# Reading an Interface Edit by Edit: An Antibody on an EthD Domain Protein

A single aspartate, on a loop between helical stretches, gives this target site much of its character. It is negatively charged and has small residues on either side. Nearby lie greasy helical patches and, further along, an arginine next to a second aspartate. An antibody that binds here has to satisfy both charge and grease.

The target is an EthD domain-containing protein from Actinomycetes. The binder is an antibody Fv, with one heavy and one light variable domain. Every structure and every effect on binding below is computed by a model that predicts and scores the interface; nothing is measured.

Target sequence: MITTIALLKAREGLSRDEFVDYYENRHVPLILGLAPAPALYTRSYLPETGERGFPADFDVITHMKFADEATRGAWLALVLADGSGVAEDEARFLDRSRTRSWTVEEHSSS

Starting binder, heavy then light: VH: QVQLQQSGPELVRPGVSVKISCKGSGYLIRIYGTHWVKQSHAESLEWIGVIAPLFDKINYNQKFKDKATMTVDISSSTAYLELARLTSEDSAIYYCARRDLWDIVLAYWGQGTLVTVSS VL: DIVMTQTPKFLLVSAGDKVTITCKASQSVYEVLTWYQQKPGQSPKLLIYYVSNRYTGVPDRFTGSGYGTDFTFTISTVQAEDLAVYFCQQHFSDPPTFGGGTKVEIK

Folding the sequences together gives this model.
């Protein structure tokens, strides 16, 4: 399993409801129309103030899982290709200068 | 290891056409579209368009749609820019370029092809 | 088309000087603003994307700031090798458009 995490910031001028609506109802369908769905594709929307009163620096955590590197590579090739529309769509609802993402080393306990 | 190698300089007469090539190596040209940029003088860069074979998209800057034709030969990994009915205003350096993996920014550039239209 | 107005058009500076170049967009391009360097006889080279992110291998003396319509590019301590033309470019709206360029010469 290849696990990725992205921290995303809404573009200035969007309300929280507008941001969630766009991501869920415009952006996610665009992604799922371009390539086979990842094994996991979730958006965890952060409240403005976290536990212990700290403000969230980001608006959403996007979590993806892929079976292996080859599967993720094929997915990226489709999503990031010129003409996919993904980068243009991200510019409509994200501050892309604030995007942070990683392929993570995931550890779990049961 | 991403490289874009363009065809050599062209000296042509007004009214003819010219076809410039851009061979890409170190990547799949079907996936990473080819952008073309015109430089008329040291301080003038203009985006001509992008040809994106994966989604059958060709997007021209409206200014160039009647002047330029972009094509790609996937089997030879070569993109082409054809300029029709040349005038002195078409004399320029023409670059091919490819985006970065993650962002729509032109990270990889060919060496440029000088087109000179003699009058 | 979004017009990118770049100032100044020309700078003659000494090594070690601070260079500041501004770029103004005719309408908001948010943070979708890129800076290129073109040395004499060379292709453009990507320096900074999304206003302030340096591309791989770009020295930290090159910085950018701004948002919306007003953007600034700075070379904190210019070196002889920084002799070039510098261009801003927006890619928020098609067609992507470039500024008119700023030629930086070093004494």
């Amino acid at each position: 399993m290849i696990t990725t995490i992205a921290l995303l910031k809404a573009r200035e001028g969007l309300s929280r409801d507008e941001f969630v609506d766009y991501y869920e109802n415009r952006h996610v369908p665009l992604i799922l129309g371009l390539a086979p769905a990842p094994a996991l594709y979730t958006r965890s929307y952060l409240p403005e103030t976290g536990e212990r009163g700290f403000p969230a620096d980001f608006d959403v955590i996007t979590h993806m899982k892929f079976a292996d590197e080859a599967t993720r590579g094929a997915w990226l090739a489709l999503v990031l290709a010129d003409g996919s529309g993904v980068a243009e769509d991200e510019a409509r609802f994200l501050d892309r200068s604030r995007t942070r993402s990683w392929t993570v080393e995931e550890h779990s306990s049961s | 290891q991403v490289q874009l190698q363009q065809s050599g300089p062209e000296l042509v007469r007004p009214g003819v056409s010219v076809k410039i090539s851009c061979k890409g190596s170190g990547y799949l040209i079907r996936i990473y579209g080819t952008h073309w940029v015109k430089q008329s003088h040291a301080e003038s860069l203009e985006w001509i368009g992008v040809i994106a074979p994966l989604f059958d998209k060709i997007n021209y800057n409206q200014k160039f749609k009647d002047k330029a034709t972009m094509t790609v030969d996937i089997s030879s990994s070569t993109a082409y820019l054809e300029l029709a009915r040349l005038t002195s205003e078409d004399s320029a350096i023409y670059y091919c370029a490819r985006r970065d993996l993650w962002d729509i920014v032109l990270a990889y550039w060919g060496q440029g092809t000088l087109v000179t239209v003699s009058s | 088309d979004i017009v990118m107005t770049q100032t100044p058009k020309f700078l003659l500076v000494s090594a070690g000087d601070k260079v500041t170049i501004t770029c103004k967009a005719s309408q908001s391009v948010y943070e979708v603003l890129t800076w290129y360097q073109q040395k004499p006889g060379q292709s453009p080279k990507l320096l900074i994307y999304y206003v302030s992110n340096r591309y791989t291998g770009v020295p930290d003396r090159f910085t950018g700031s701004g948002y919306g319509t007003d953007f600034t590019f700075t070379i904190s301590t210019v070196q002889a090798e920084d002799l070039a033309v510098y261009f801003c470019q927006q890619h928020f709206s098609d067609p992507p458009t470039f500024g008119g360029g700023t030629k930086v010469e070093i004494k």

Numbering runs sequentially along each chain. The central aspartate is D82 of the target; the arginine and its neighbor are R96 and D95. In the starting binder, heavy G33, V50, A52 and R99 all meet D82, heavy D103 pairs with R96, and light Y50 also reaches R96. Each trial edits the parent, meaning the best design so far.

## Trial 1: light E31N

Light E31, in CDR-L1, sits against target D95 and hydrogen-bonds to the backbone of R96. Its negative charge is close to that of D95. The edit replaces it with neutral, polar asparagine.

Regarding the target, the E31N variant is predicted to be a better binder than the parent, and it becomes the new parent. N31 now hydrogen-bonds to D95 and S97. The likely reason is that two like charges no longer face each other.

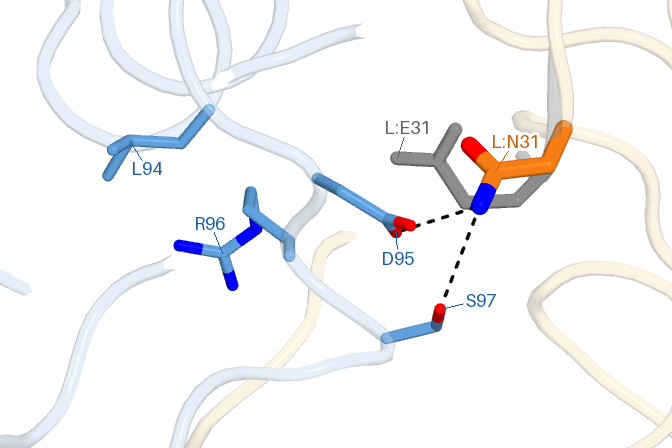
Light E31N, with the old side chain in gray, the new one in orange and target residues L94, D95, R96 and S97 in blue. Here and below, any dashes link polar atoms that lie close in one sampled model; only those that persist from model to model count as bonds in the text.

## Trial 2: heavy L54I/I104M

Heavy L54, in CDR-H2, rests on target L78. Heavy I104, in CDR-H3, lies against A87 and E88. Both edits trade one hydrophobic side chain for another.

The L54I/I104M variant binds the target about equally, by prediction, so the parent stays. I54 keeps L78, while M104 keeps A87 but not E88. Elsewhere, heavy R99 gains a salt bridge with D82 and heavy K57 loses a hydrogen bond to the backbone of G83. The similar greasy character of old and new side chains probably explains the small effect.

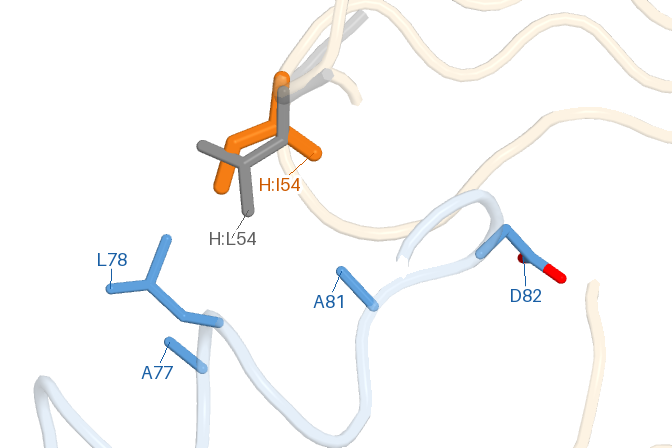
Heavy L54I beside target residues A77, L78, A81 and D82.

## Trial 3: light Y30V/Y50D

Light Y30 (CDR-L1) packs against target R11 and hydrogen-bonds to it. Light Y50 (CDR-L2) does the same with R96 and also touches S97. The edits put a small aliphatic valine at 30 and an acidic aspartate at 50.

Light Y30V/Y50D in the binder is predicted to weaken binding to the target, and the parent stays. Neither new side chain is placed with confidence, so no new contacts can be read. Both edits remove an aromatic ring that can also hydrogen-bond, a plausible cause, though the trial cannot say which loss matters more.

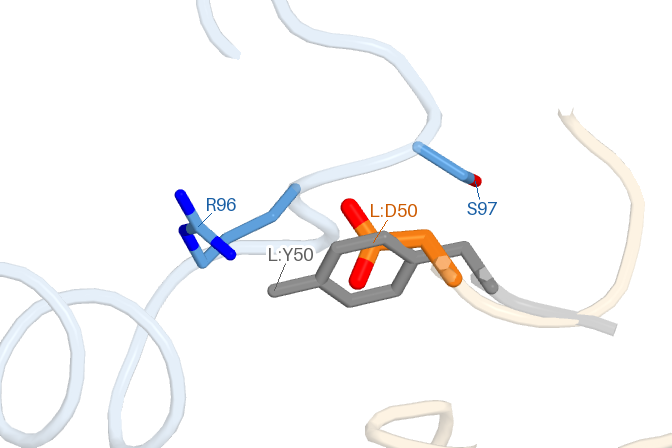
Light Y50D near target residues R96 and S97.

## Trial 4: heavy L101F/light V32Y

Heavy L101, in CDR-H3, packs on target L80. Light V32, in CDR-L1, has no lasting contact with the target. Both positions receive larger, aromatic side chains.

Regarding the target, the L101F/V32Y variant is, by prediction, a better binder than the parent, and it is carried forward. F101 reaches L76 as well as L80, and Y32 settles against A91. Light Y67 gains a hydrogen bond to E12, while light Y50 loses its own to R96. Added aromatic surface probably helps, but the two edits arrive together and share the credit.

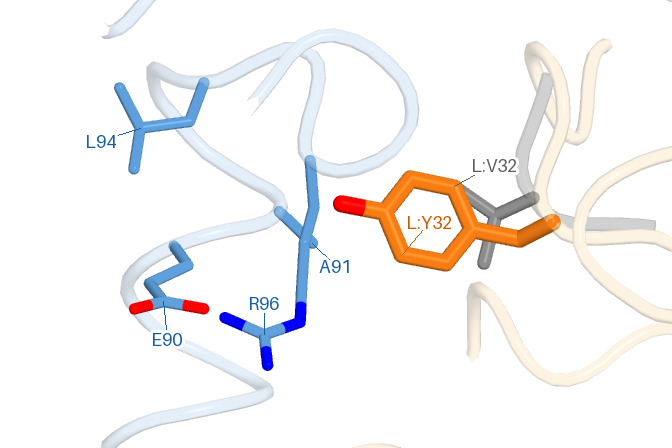
Light V32Y among target residues E90, A91, L94 and R96.

## Trial 5: heavy F55Y/W102Y

Heavy F55, in CDR-H2, nestles among target L34, L78, A81, G83 and S84. Heavy W102, in CDR-H3, covers L76 and L80, and its backbone hydrogen-bonds to R96. Tyrosine replaces both.

The F55Y/W102Y variant probably binds the target worse, according to the model, and the parent is kept. Y55 gains a hydrogen bond to the backbone of L78 but no longer packs on A81. Y102 loses L76 and keeps the backbone bond to R96. Heavy H35 also lets go of D82. A polar hydroxyl in greasy surroundings may cost more than it returns, but the edits are not separated.

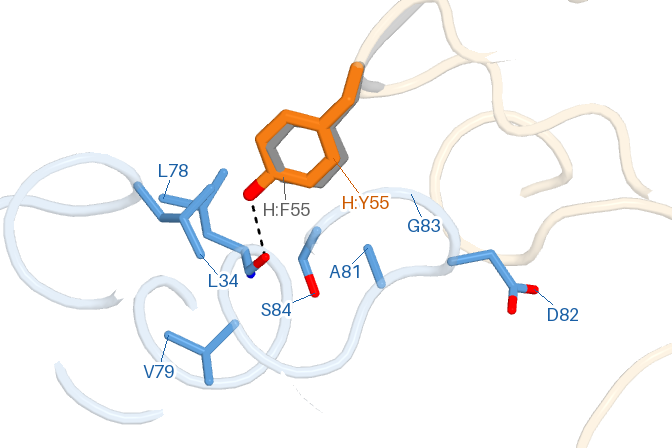
Heavy F55Y with target residues L34, L78, V79, A81, D82, G83 and S84.

## Trial 6: heavy V50N/K57M

Heavy V50 and K57 both belong to CDR-H2. V50 packs on target D82, and K57 lies along G83. The edits bring in a polar asparagine and an uncharged methionine.

Heavy V50N/K57M in the binder is predicted to strengthen binding to the target, and this variant becomes the parent. N50 hydrogen-bonds to D82, while M57 still rests on G83. Heavy I31 now touches A81 and forms a backbone-to-backbone hydrogen bond with D82, as G33 gives up its own. A polar partner suits an aspartate better than valine does, which may explain the gain; nothing here shows that K57M contributes.

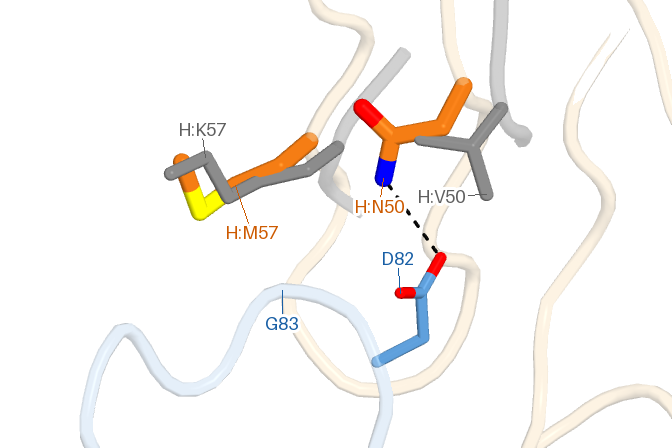
Heavy V50N and K57M at target residues D82 and G83.

## Trial 7: heavy N50V/W102Y

This trial returns valine to heavy 50, where N50 hydrogen-bonds to target D82. It also puts tyrosine at heavy 102, where W102 packs on L76 and L80.

Regarding the target, the N50V/W102Y variant is predicted to be a far worse binder than the parent, which stays. V50 finds no steady contact, and Y102 keeps L80 but not L76. Heavy I31 and H35 lose their hydrogen bonds to D82, though G33 regains one. The lost polar contact at D82 is a reasonable suspect, with W102Y still entangled in the result.

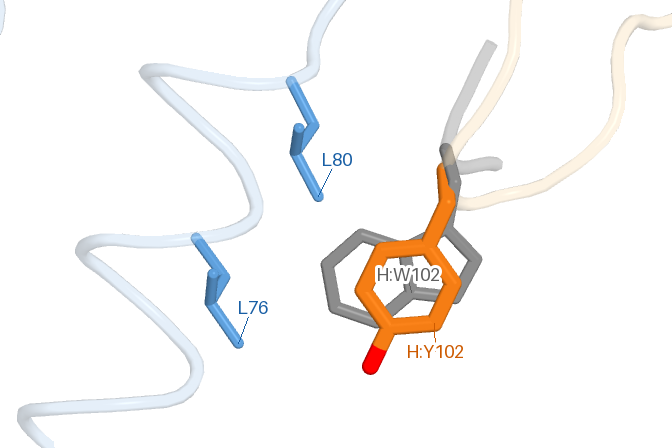
Heavy W102Y over target residues L76 and L80.

## Trial 8: heavy M57K/W102Y/I104L/V105L

Four heavy-chain edits come together. M57 packs on target G83; W102 covers L76 and L80, with a backbone hydrogen bond to R96; I104 lies on A87 and E88; V105 has no steady contact. Lysine, tyrosine, leucine and leucine take their places.

The M57K/W102Y/I104L/V105L variant binds the target better, the model predicts, and it becomes the parent. K57 adds a hydrogen bond to the backbone of G83, Y102 keeps L80 and the R96 bond, and L104 holds both of its neighbors. L105 still touches nothing steadily. Heavy R99 now forms a salt bridge with D82. That pairing of opposite charges may help, but no single edit can claim the gain. W102Y is evidently tolerated in this company.

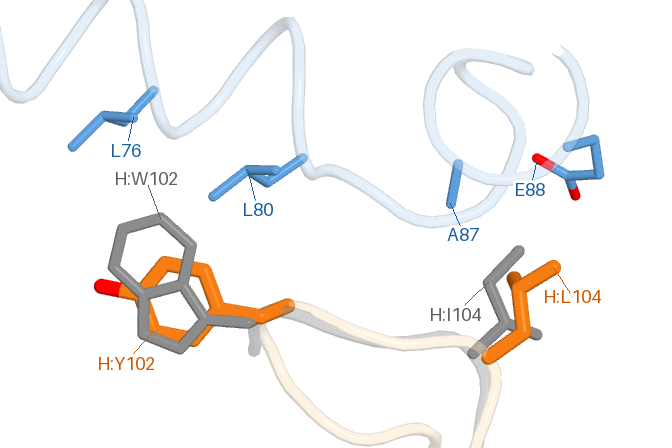
Heavy W102Y and I104L around target residues L76, L80, A87 and E88.

## Trial 9: heavy L54S/F55S/Y102I/light Y32K

Heavy L54 packs on target L78, and F55 on L34, A81, G83 and S84. Heavy Y102 meets L80, and its backbone bonds to R96. Light Y32 packs on A91 and R96 and hydrogen-bonds to the backbone of L94 and R96. The edits install two small polar serines, an isoleucine and a charged lysine.

Heavy L54S/F55S/Y102I with light Y32K in the binder is predicted to weaken binding to the target severely, and the parent stays. None of the four new side chains has a reliable placement. Losing so much hydrophobic and aromatic surface at once is the likely reason, though the shares are unknown.

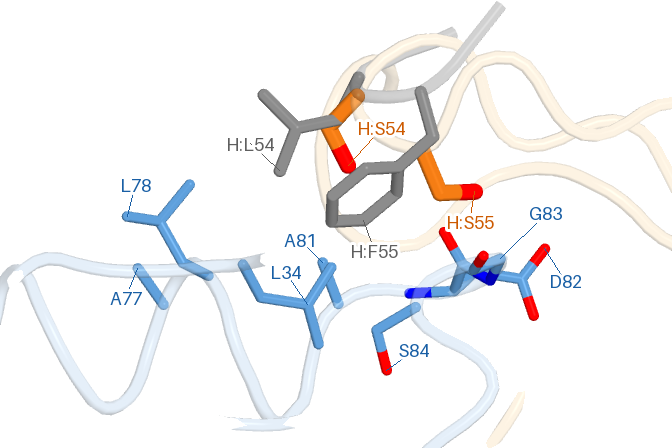
Heavy L54S and F55S laid onto the earlier design's pose, with target residues L34, A77, L78, A81, D82, G83 and S84.

## Trial 10: light Y30G/N31F

Light Y30 packs on and hydrogen-bonds to target R11, and light N31 hydrogen-bonds to D95 and S97. Glycine removes the first side chain; phenylalanine makes the second large and nonpolar.

Regarding the target, the Y30G/N31F variant is expected to be a worse binder than the parent, which is retained. G30 makes no steady contact. F31 packs on D95 and S97 but cannot hydrogen-bond through its side chain, a probable cost beside an aspartate. The two losses are not told apart.

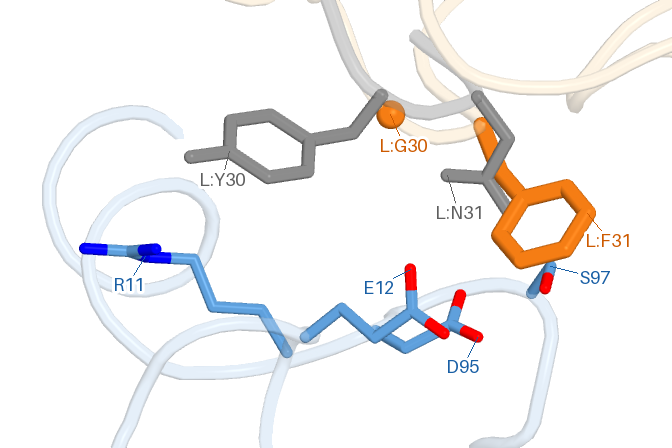
Light Y30G and N31F near target residues R11, E12, D95 and S97.

## Trial 11: light Y32K

Here one edit stands alone. Light Y32 packs on target A91 and R96 and hydrogen-bonds to the backbone of L94 and R96. Lysine replaces it.

The Y32K variant probably binds the target far worse, on the model's reckoning, and the parent stays. K32 keeps only A91, and nearby light Y30 loses R11. A positive charge near R96, in place of an aromatic ring, likely explains the drop.

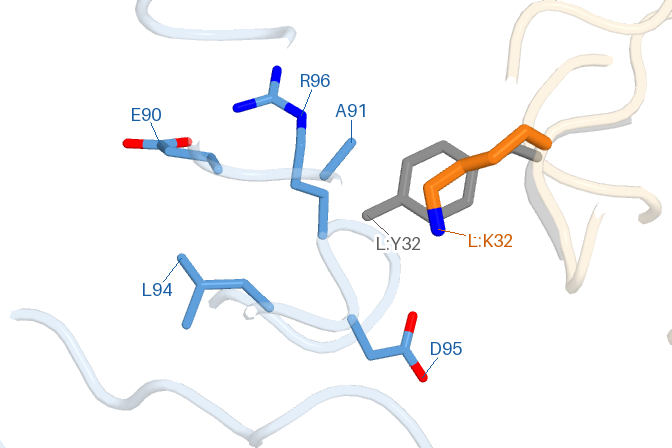
Light Y32K with target residues E90, A91, L94, D95 and R96.

## Trial 12: heavy T34Y/R99V

Heavy T34, in CDR-H1, only grazes target D82. Heavy R99, in CDR-H3, packs on D82 and forms a salt bridge with it. The edits enlarge the first and strip the charge from the second.

Heavy T34Y/R99V in the binder is predicted to weaken binding to the target greatly, so the parent stays. Neither new residue is placed with confidence. Valine cannot pair with an acid, which probably matters, but the bulk of Y34 may be just as much to blame.

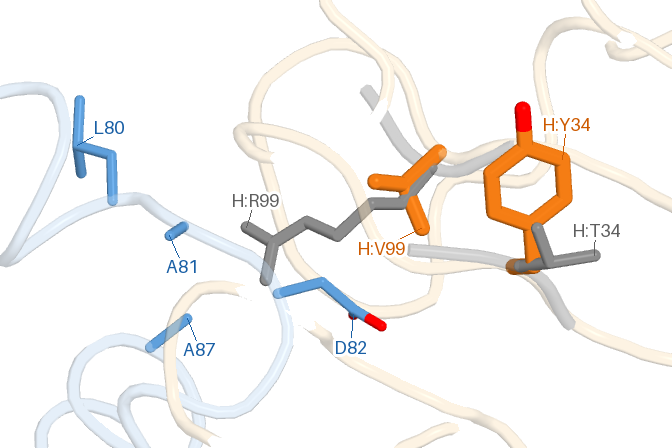
Heavy T34Y and R99V laid onto the earlier design's pose, with target residues L80, A81, D82 and A87.

## Trial 13: light F92L

Light F92, in CDR-L3, packs on target A91 and R92, and its backbone hydrogen-bonds to R92. Leucine keeps the grease but loses the ring.

Regarding the target, the F92L variant is a worse binder than the parent, by prediction, and is not carried forward. L92 makes only slight contact with A91, and both interactions with R92 disappear. The smaller, non-aromatic side chain probably covers too little.

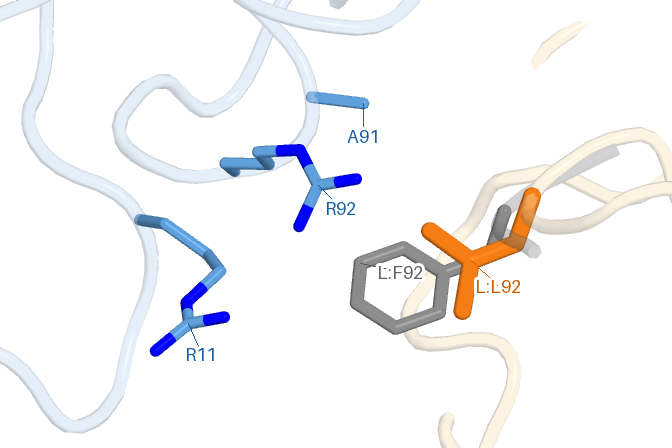
Light F92L by target residues R11, A91 and R92.

## Trial 14: heavy K57N/L104N

Heavy K57 packs on target G83 and hydrogen-bonds to its backbone. Heavy L104 packs on A87 and E88. Asparagine replaces both.

The K57N/L104N variant probably binds the target worse, the model suggests, and the parent stays. N57 hardly meets G83. N104 hydrogen-bonds to E88 but gives up A87, and heavy R99 loses its salt bridge with D82. A polar side chain is a poor match for an alanine, a likely part of the cost.

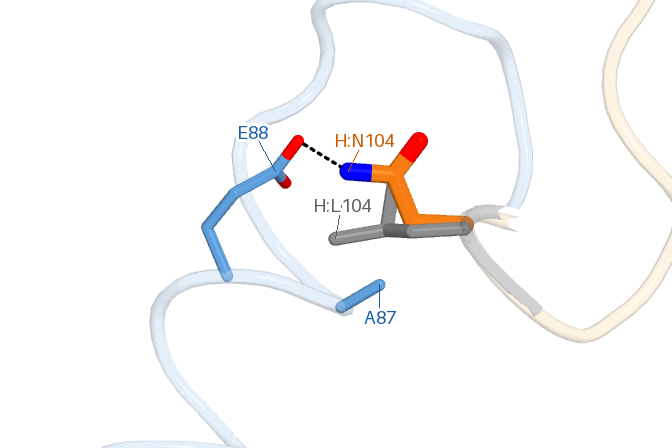
Heavy L104N at target residues A87 and E88.

## Trial 15: heavy G33H

Heavy G33, in CDR-H1, makes only light contact with target D82. Histidine gives this position a sizeable side chain.

Heavy G33H in the binder is predicted to weaken binding to the target drastically, and the parent stays. H33 has no dependable placement. The contacts alone do not explain so large a drop; lack of room for the added bulk is a fair guess.

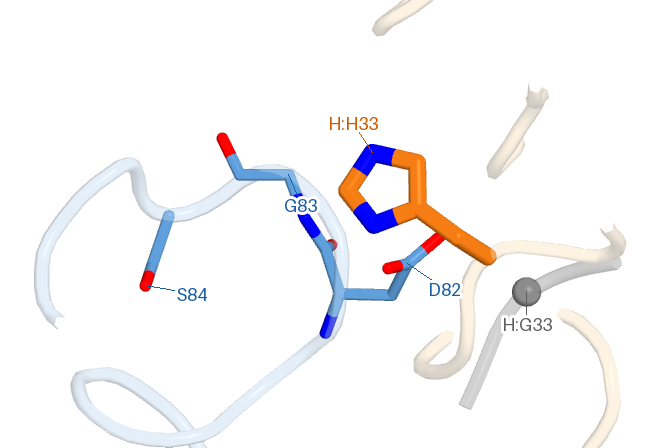
Heavy G33H laid onto the earlier design's pose, with target residues D82, G83 and S84.

## The design that comes out ahead

The overall best is the variant from Trial 8, predicted to bind far better than the starting design. It carries heavy V50N, L101F, W102Y, I104L and V105L, and light E31N and V32Y.

Final binder, heavy then light: VH: QVQLQQSGPELVRPGVSVKISCKGSGYLIRIYGTHWVKQSHAESLEWIGNIAPLFDKINYNQKFKDKATMTVDISSSTAYLELARLTSEDSAIYYCARRDFYDLLLAYWGQGTLVTVSS VL: DIVMTQTPKFLLVSAGDKVTITCKASQSVYNYLTWYQQKPGQSPKLLIYYVSNRYTGVPDRFTGSGYGTDFTFTISTVQAEDLAVYFCQQHFSDPPTFGGGTKVEIK

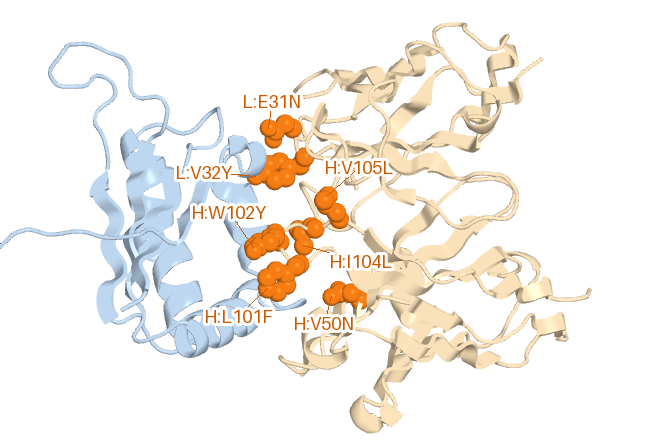
The whole final complex, with the target in pale blue, the binder in pale orange and the side chains that differ from the start as orange spheres.

## What this target wants from a binder

Around target D82, the predictions favor polar or positive partners: asparagine at heavy 50 and arginine at heavy 99, with glycine kept at heavy 33. The support for 50 and 99 comes from combined edits, while G33H was tested alone.

On the greasy helical surface, they favor hydrophobic side chains at heavy 54, 55 and 104. Leucine, isoleucine and methionine all seem workable at 104, and asparagine looks poor. At heavy 102, tryptophan and tyrosine both appear in strong designs, so the choice remains open. Lysine and methionine are both workable at heavy 57.

The light chain supplies aromatic cover. Tyrosine at 32 and phenylalanine at 92 have the clearest support, each from a single edit; tyrosines at 30 and 50 look useful too, on less certain evidence. Beside target D95, a neutral, hydrogen-bonding asparagine at light 31 is favored over glutamate.

What to avoid follows: negative charge facing D95, positive charge at light 32 near R96, and bulk at heavy 33. Small polar replacements on the greasy patches also look unwise, though that evidence comes from edits made together.